Substitutions in a minibinder against a DUF3263 domain-containing protein

The target, a DUF3263 domain-containing protein: MADTGTSPAPESSRAGSSPLPERDQRILEFERTWWTHAGAKEQAIRSEFGLSAARYYQLVNALLDSPVALAFDPMLIRRLQRVRDTRTAARAARLLPPGE

The starting design, a helical binder of 85 residues: SEEFSKKEEKEIKKLAKKLAKEIKKDPVKAAKDIIKIISKGPDIKKALKFMEKVGDYIAKKDDEAAEFLFDILLDISQILEKANQ

This is the structural model for those sequences.
Amino acid sequence: MADTGTSPAPESSRAGSSPLPERDQRILEFERTWWTHAGAKEQAIRSEFGLSAARYYQLVNALLDSPVALAFDPMLIRRLQRVRDTRTAARAARLLPPGE
Amino acid sequence: SEEFSKKEEKEIKKLAKKLAKEIKKDPVKAAKDIIKIISKGPDIKKALKFMEKVGDYIAKKDDEAAEFLFDILLDISQILEKANQ
């Protein structure tokens, strides 16, 4: 089982030199973890950050559009953006009204 | 302090199970159903909070389905913000 204890904490010296806040750095480090067991990520989000899944993903979404986060870890941010675009079935379902 | 009644909590769990299956099988229909639920309610902000709780329940079993729902909710929130400008 790879769904627990896979929260590596590669405490990087970048944390001390980056304008990205420490919790945001921890969120990005947490997103590097590959979660293979359904529901394990939600439990770890509550344990690690004290957040609901809804609040956590709001923070992740803001980071995907942050130039500071992109500079901190461009490979991760671009990967997460591609994952979000793959989920663009929500956008393809025309969440945005036509002509608005 | 975002509290829902016991009856609403039961509806949240029931809808979470239904939407998780629908997202996997027919995500376009799922997106249309989600938008309909939010737009038909008398209070769009409460409907969004209700659907966030639905997403929290889905996330306990299916991260990808929950992320699909959260993406829709964020898009709706952005549209509402633009409509106020």

The target site is mostly helical and takes in K41, E42, much of the stretch from S52 to D65, and R84, R87, A90, R91 and A92. All structures and binding effects here are computed predictions, not experimental findings. Each substitution is made in the best design so far, called the parent.

1. What does D56H, in binder helix 3, do to predicted binding? The starting design has no reliable placement on the target, so the partners of D56 are unknown. The substitution impairs binding in the model. The variant cannot be placed either, so contacts offer no explanation.

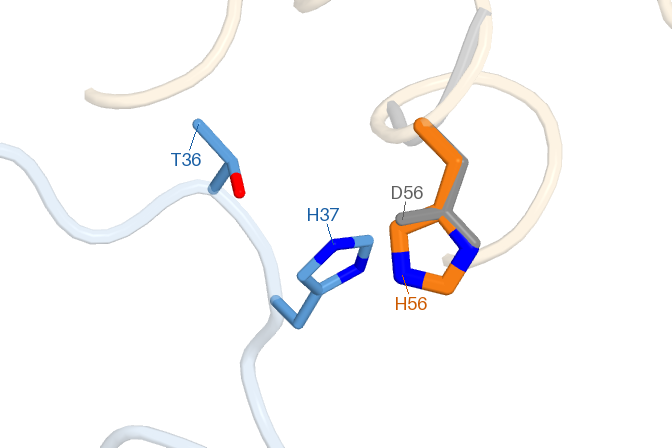
D56H near target T36 and H37, with the parent overlaid on the variant's pose, the old side chain gray, the new one orange and target residues blue. Dashes in these pictures mark polar contacts in a single prediction; the text goes by what most predictions agree on, which may be fewer bonds.

2. Is the binder predicted to bind better with F68M, which replaces a helix 4 ring whose partners are unknown? No, worse. The pose stays uncertain, though flexible methionine may be a poor stand-in for a rigid aromatic surface.

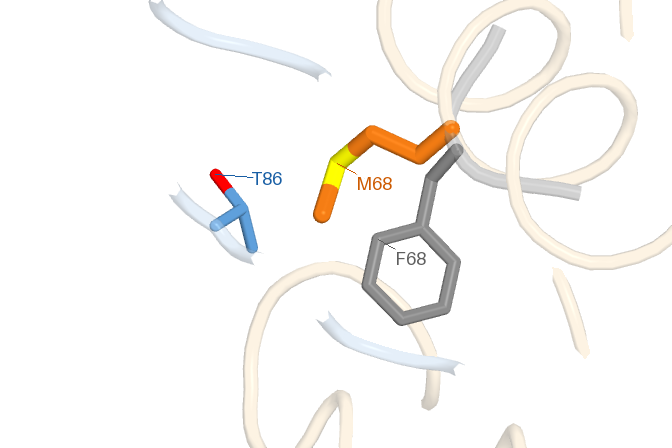
F68M near target T86, with the parent overlaid.

3. Is F70M, at another helix 4 ring without assignable contacts, computed to bind worse than the parent? Yes, it is worse. No dependable pose emerges, so a need for the ring is only an inference.

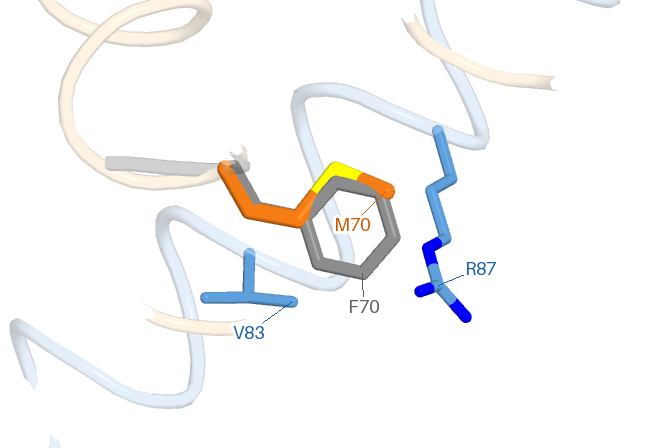
F70M near target V83 and R87, with the parent overlaid.

4. Would I72V, also in helix 4 of the unplaced parent, be preferred for engaging the target? No, the parent is predicted to bind better. Valine offers less hydrophobic surface, but without a trustworthy pose the loss cannot be traced.

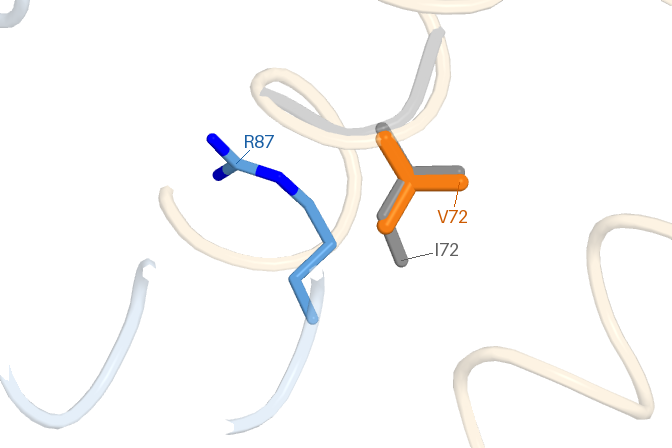
I72V near target R87, with the parent overlaid.

5. Is I35T, at a helix 2 position with no established partner, expected to bind worse? Yes, worse. Placement remains unresolved; small, polar threonine may give up useful hydrophobic packing.

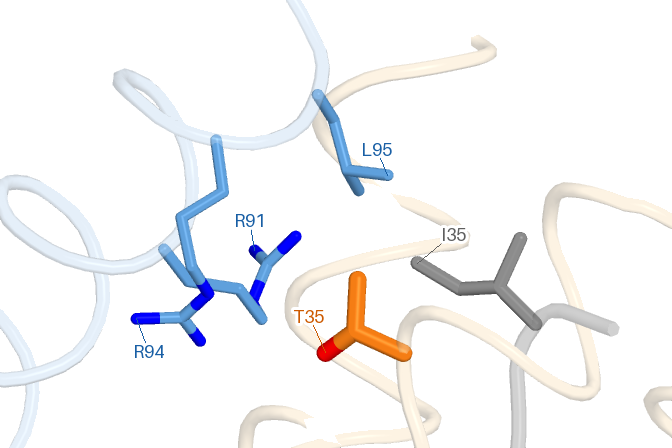
I35T with target R91, R94 and L95.

6. How does A59I affect modelled binding, at a helix 3 alanine whose contacts are undetermined? It impairs it, and the starting design remains the parent. The branched side chain may be too bulky, although no reliable pose confirms this.

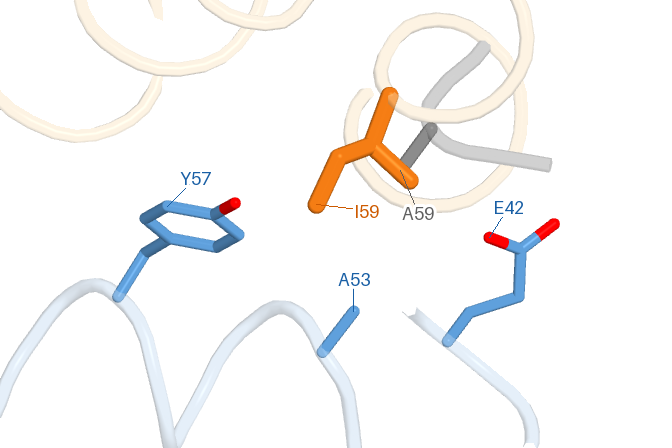
A59I with target E42, A53 and Y57.

7. Does the model have the binder binding better with E67Q, which neutralizes a helix 4 glutamate of unknown contacts? Yes, far better, and this design becomes the parent. The binder now takes a defined pose, with Q67 lying against target Y57 and R87 and hydrogen bonding to R87. An amide can both donate and accept hydrogen bonds, and is probably easier to bury here than a carboxylate.

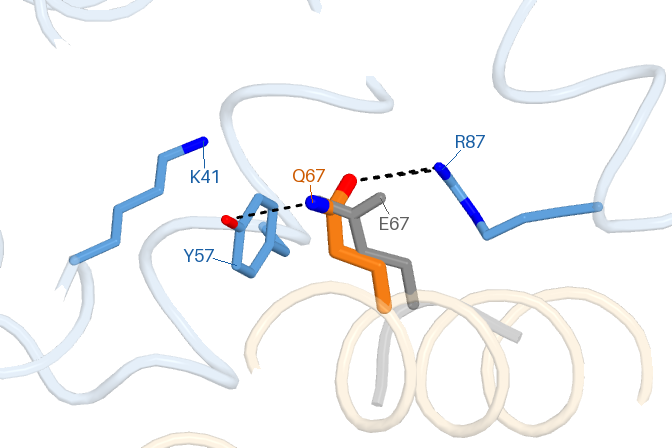
E67Q with target K41, Y57 and R87.

8. Is A59S, at an alanine now resting against target E42, worse than the parent in predicted binding? Yes, far worse. The defined pose is lost. Taken with A59I, this suggests that the position needs a side chain both small and nonpolar, and alanine's preference for helices may also help.

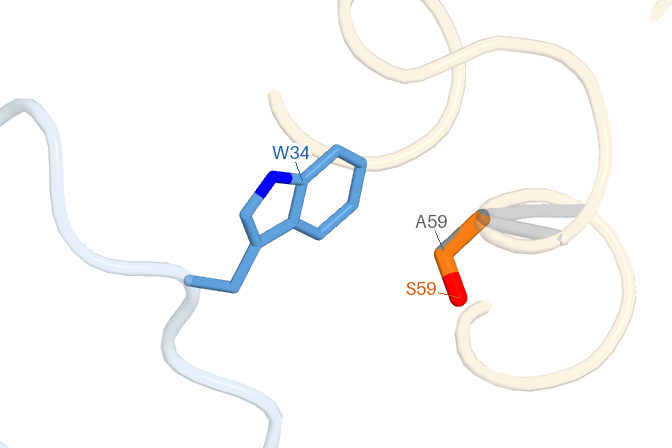
A59S near target W34, with the parent overlaid.

9. Would E52Q be preferred, given that E52 in binder helix 3 touches target A54 and hydrogen bonds to Q58? No, the parent is computed to bind far better. The variant has no settled placement. Glutamine keeps the length of glutamate, so the negative charge probably matters, perhaps because target R55 is nearby.

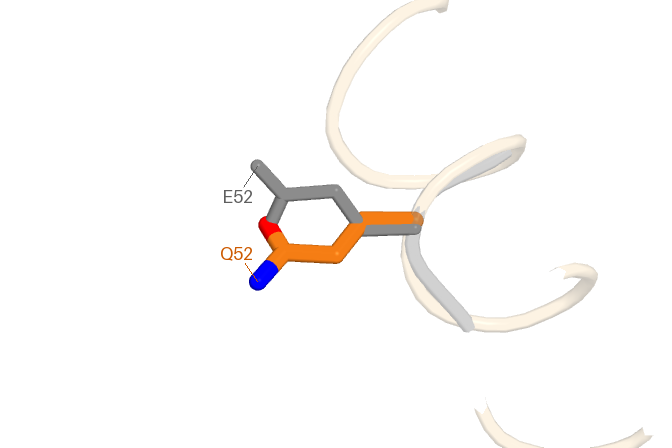
E52Q with the parent overlaid and no target residue close enough to draw.

10. Is D75I, which removes a salt bridge from helix 4 to target R91, expected to bind worse? No, about equally, and the parent is kept. The pose shifts: I75 meets target A93, binder D71 reaches target A89, and binder F68 leaves target R87. The new packing may offset the lost charge pair.

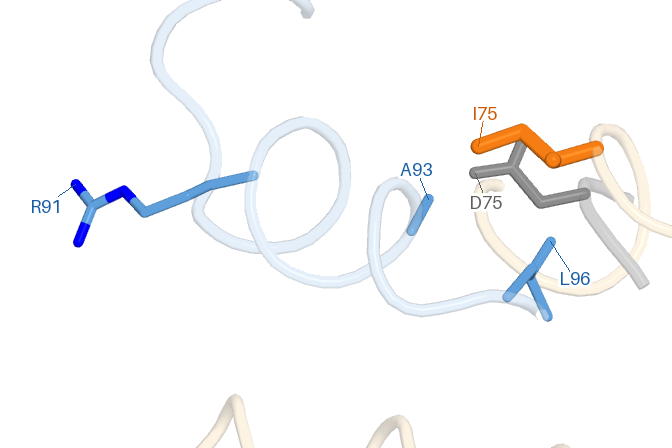
D75I with target R91, A93 and L96.

11. What does F70L do to predicted binding, when the binder's ring sits against target A53, A54 and Y57? It impairs it greatly. The binder can no longer be placed with confidence. Since methionine also falls short, this patch seems to need a broad, flat ring more than hydrophobicity alone.

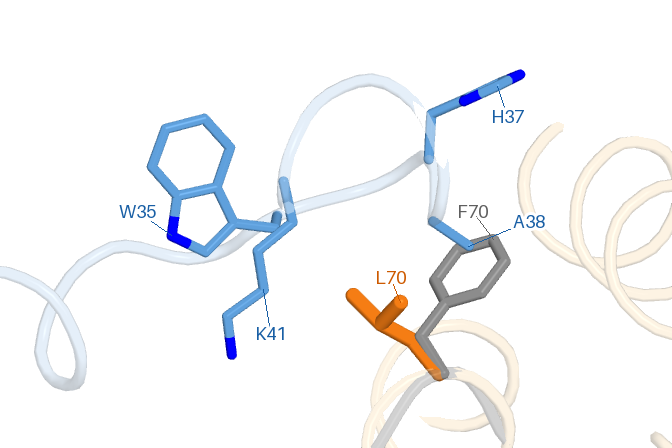
F70L near target W35, H37, A38 and K41, with the parent overlaid.

12. Is binding predicted to improve with Q67H, where glutamine touches target Y57 and R87 and hydrogen bonds to the latter? No, it is far worse. Histidine keeps those interactions, and binder E64 even gains a salt bridge to target R87, so the contacts do not explain the drop.

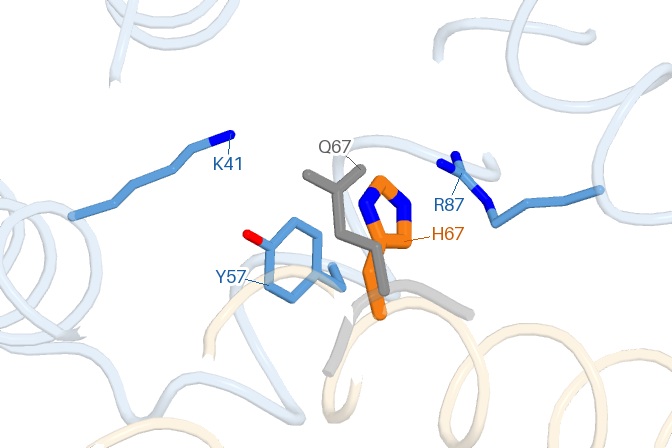
Q67H with target K41, Y57 and R87.

13. Is E52D, which shortens the side chain reaching target A54 and Q58, modelled as a worse binder than the parent? Yes, much worse. Its pose becomes uncertain although the charge is retained. Together with E52Q, this suggests that reach and charge are both needed.

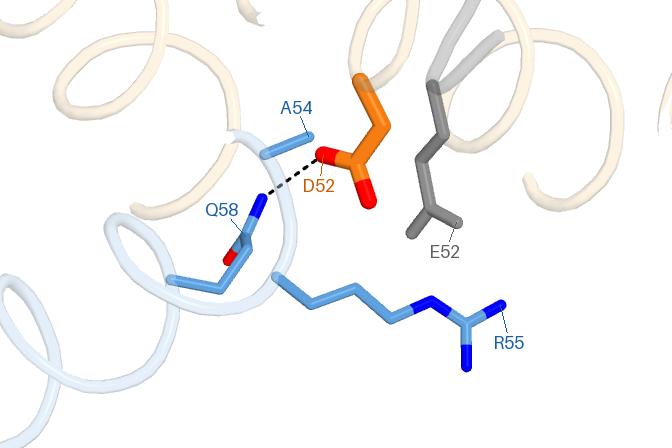
E52D with target A54, R55 and Q58.

14. Would L74F, at a helix 4 leucine touching target N61, be preferred over the parent? Yes, it is predicted to bind better and is carried forward with E67Q. F74 covers both target N61 and A62, plausibly filling that surface more fully. As the pose shifts, binder D71 hydrogen bonds to target N61 and meets R84, while binder D63 and F68 lose their packing against target Y57 and R87, respectively.

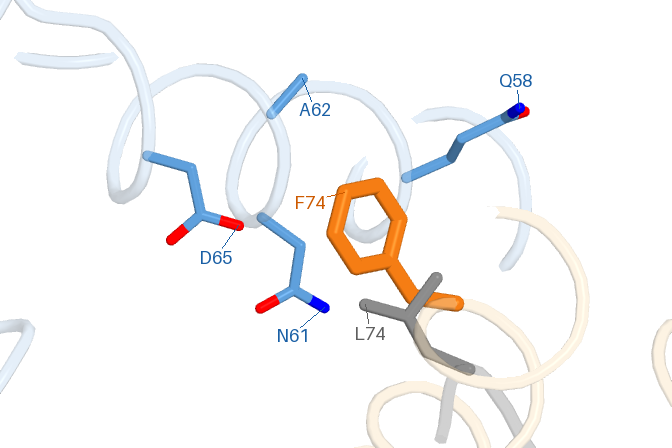
L74F with target Q58, N61, A62 and D65.

15. Is I35Y, at an isoleucine now leaning on target L96, expected to bind worse? No, better, and it joins E67Q/L74F in the parent. Y35 only grazes target R91, but the pose moves so that binder P27 meets target A90, and binder V28 and A31 meet target R91. The gain probably comes from this closer seating of helix 2.

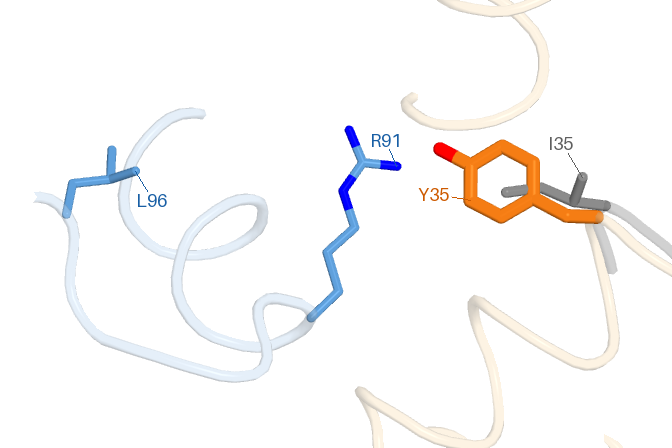
I35Y with target R91 and L96.

16. How does S77Y affect computed binding, at a helix 4 serine with no lasting target contact? It impairs it sharply. Tyrosine finds no consistent partner either, the pose shifts, and binder Q67 loses a hydrogen bond to target Y57. The added bulk may disturb the interface indirectly.

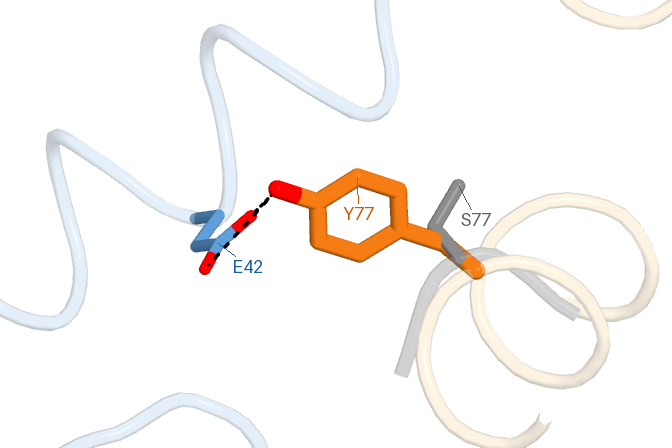
S77Y near target E42, with the parent overlaid.

17. Is the binder predicted to bind better with K60H, at a helix 3 lysine that just brushes target E42? No, worse. Histidine brushes E42 too, but binder P27, V28 and A31 lose their contacts with target A90 and R91. That distant loss may account for the result, though its cause is unclear.

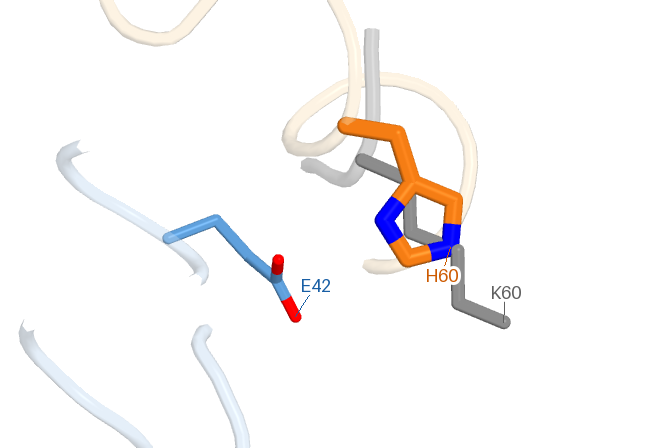
K60H with target E42.

The best design overall is I35Y/E67Q/L74F, predicted to bind far better than the start and with a confidently modelled interface: SEEFSKKEEKEIKKLAKKLAKEIKKDPVKAAKDIYKIISKGPDIKKALKFMEKVGDYIAKKDDEAAQFLFDILFDISQILEKANQ

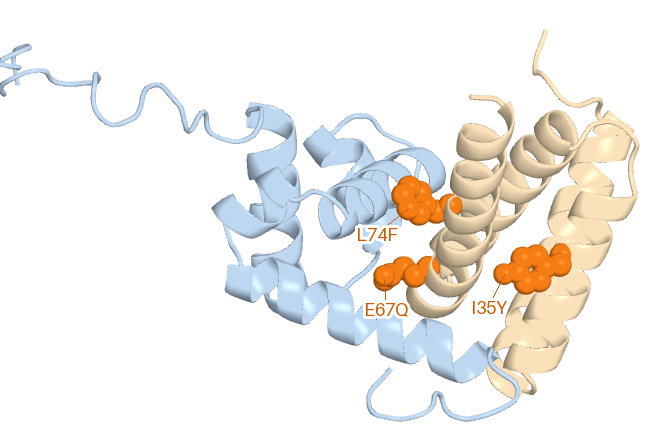
The final complex, with the target pale blue, the binder pale orange and the side chains of I35Y/E67Q/L74F as orange spheres.

The predictions favor an interface built around binder helix 4. Glutamine at 67 hydrogen bonds to target Y57 and R87, phenylalanine at 70 covers target A53, A54 and Y57, and phenylalanine at 74 covers target N61 and A62. Binder D71 and D75 form salt bridges with target R87 and R91, respectively, although position 75 also tolerates isoleucine. Binder D63 lies against target K41 and Y57, while binder F68 and I72 offer hydrophobic surface to target R91.

In helix 3, the models favor a full-length glutamate at 52, which pairs with target R55, an aspartate at 56, which hydrogen bonds to the target backbone at A53 and A54, and a small alanine at 59 against target E42. In helix 2, they favor tyrosine at 35, with P27, V28 and A31 seated against target A90 and R91.

The predictions argue against glutamate or histidine at binder position 67, removing the rings at 68 or 70, shortening or neutralizing E52, and making A59 bulkier or polar. They also disfavor smaller residues at 35 and 72, histidine at 56 or 60, and tyrosine at 77, even though positions 60 and 77 make little or no contact with the target.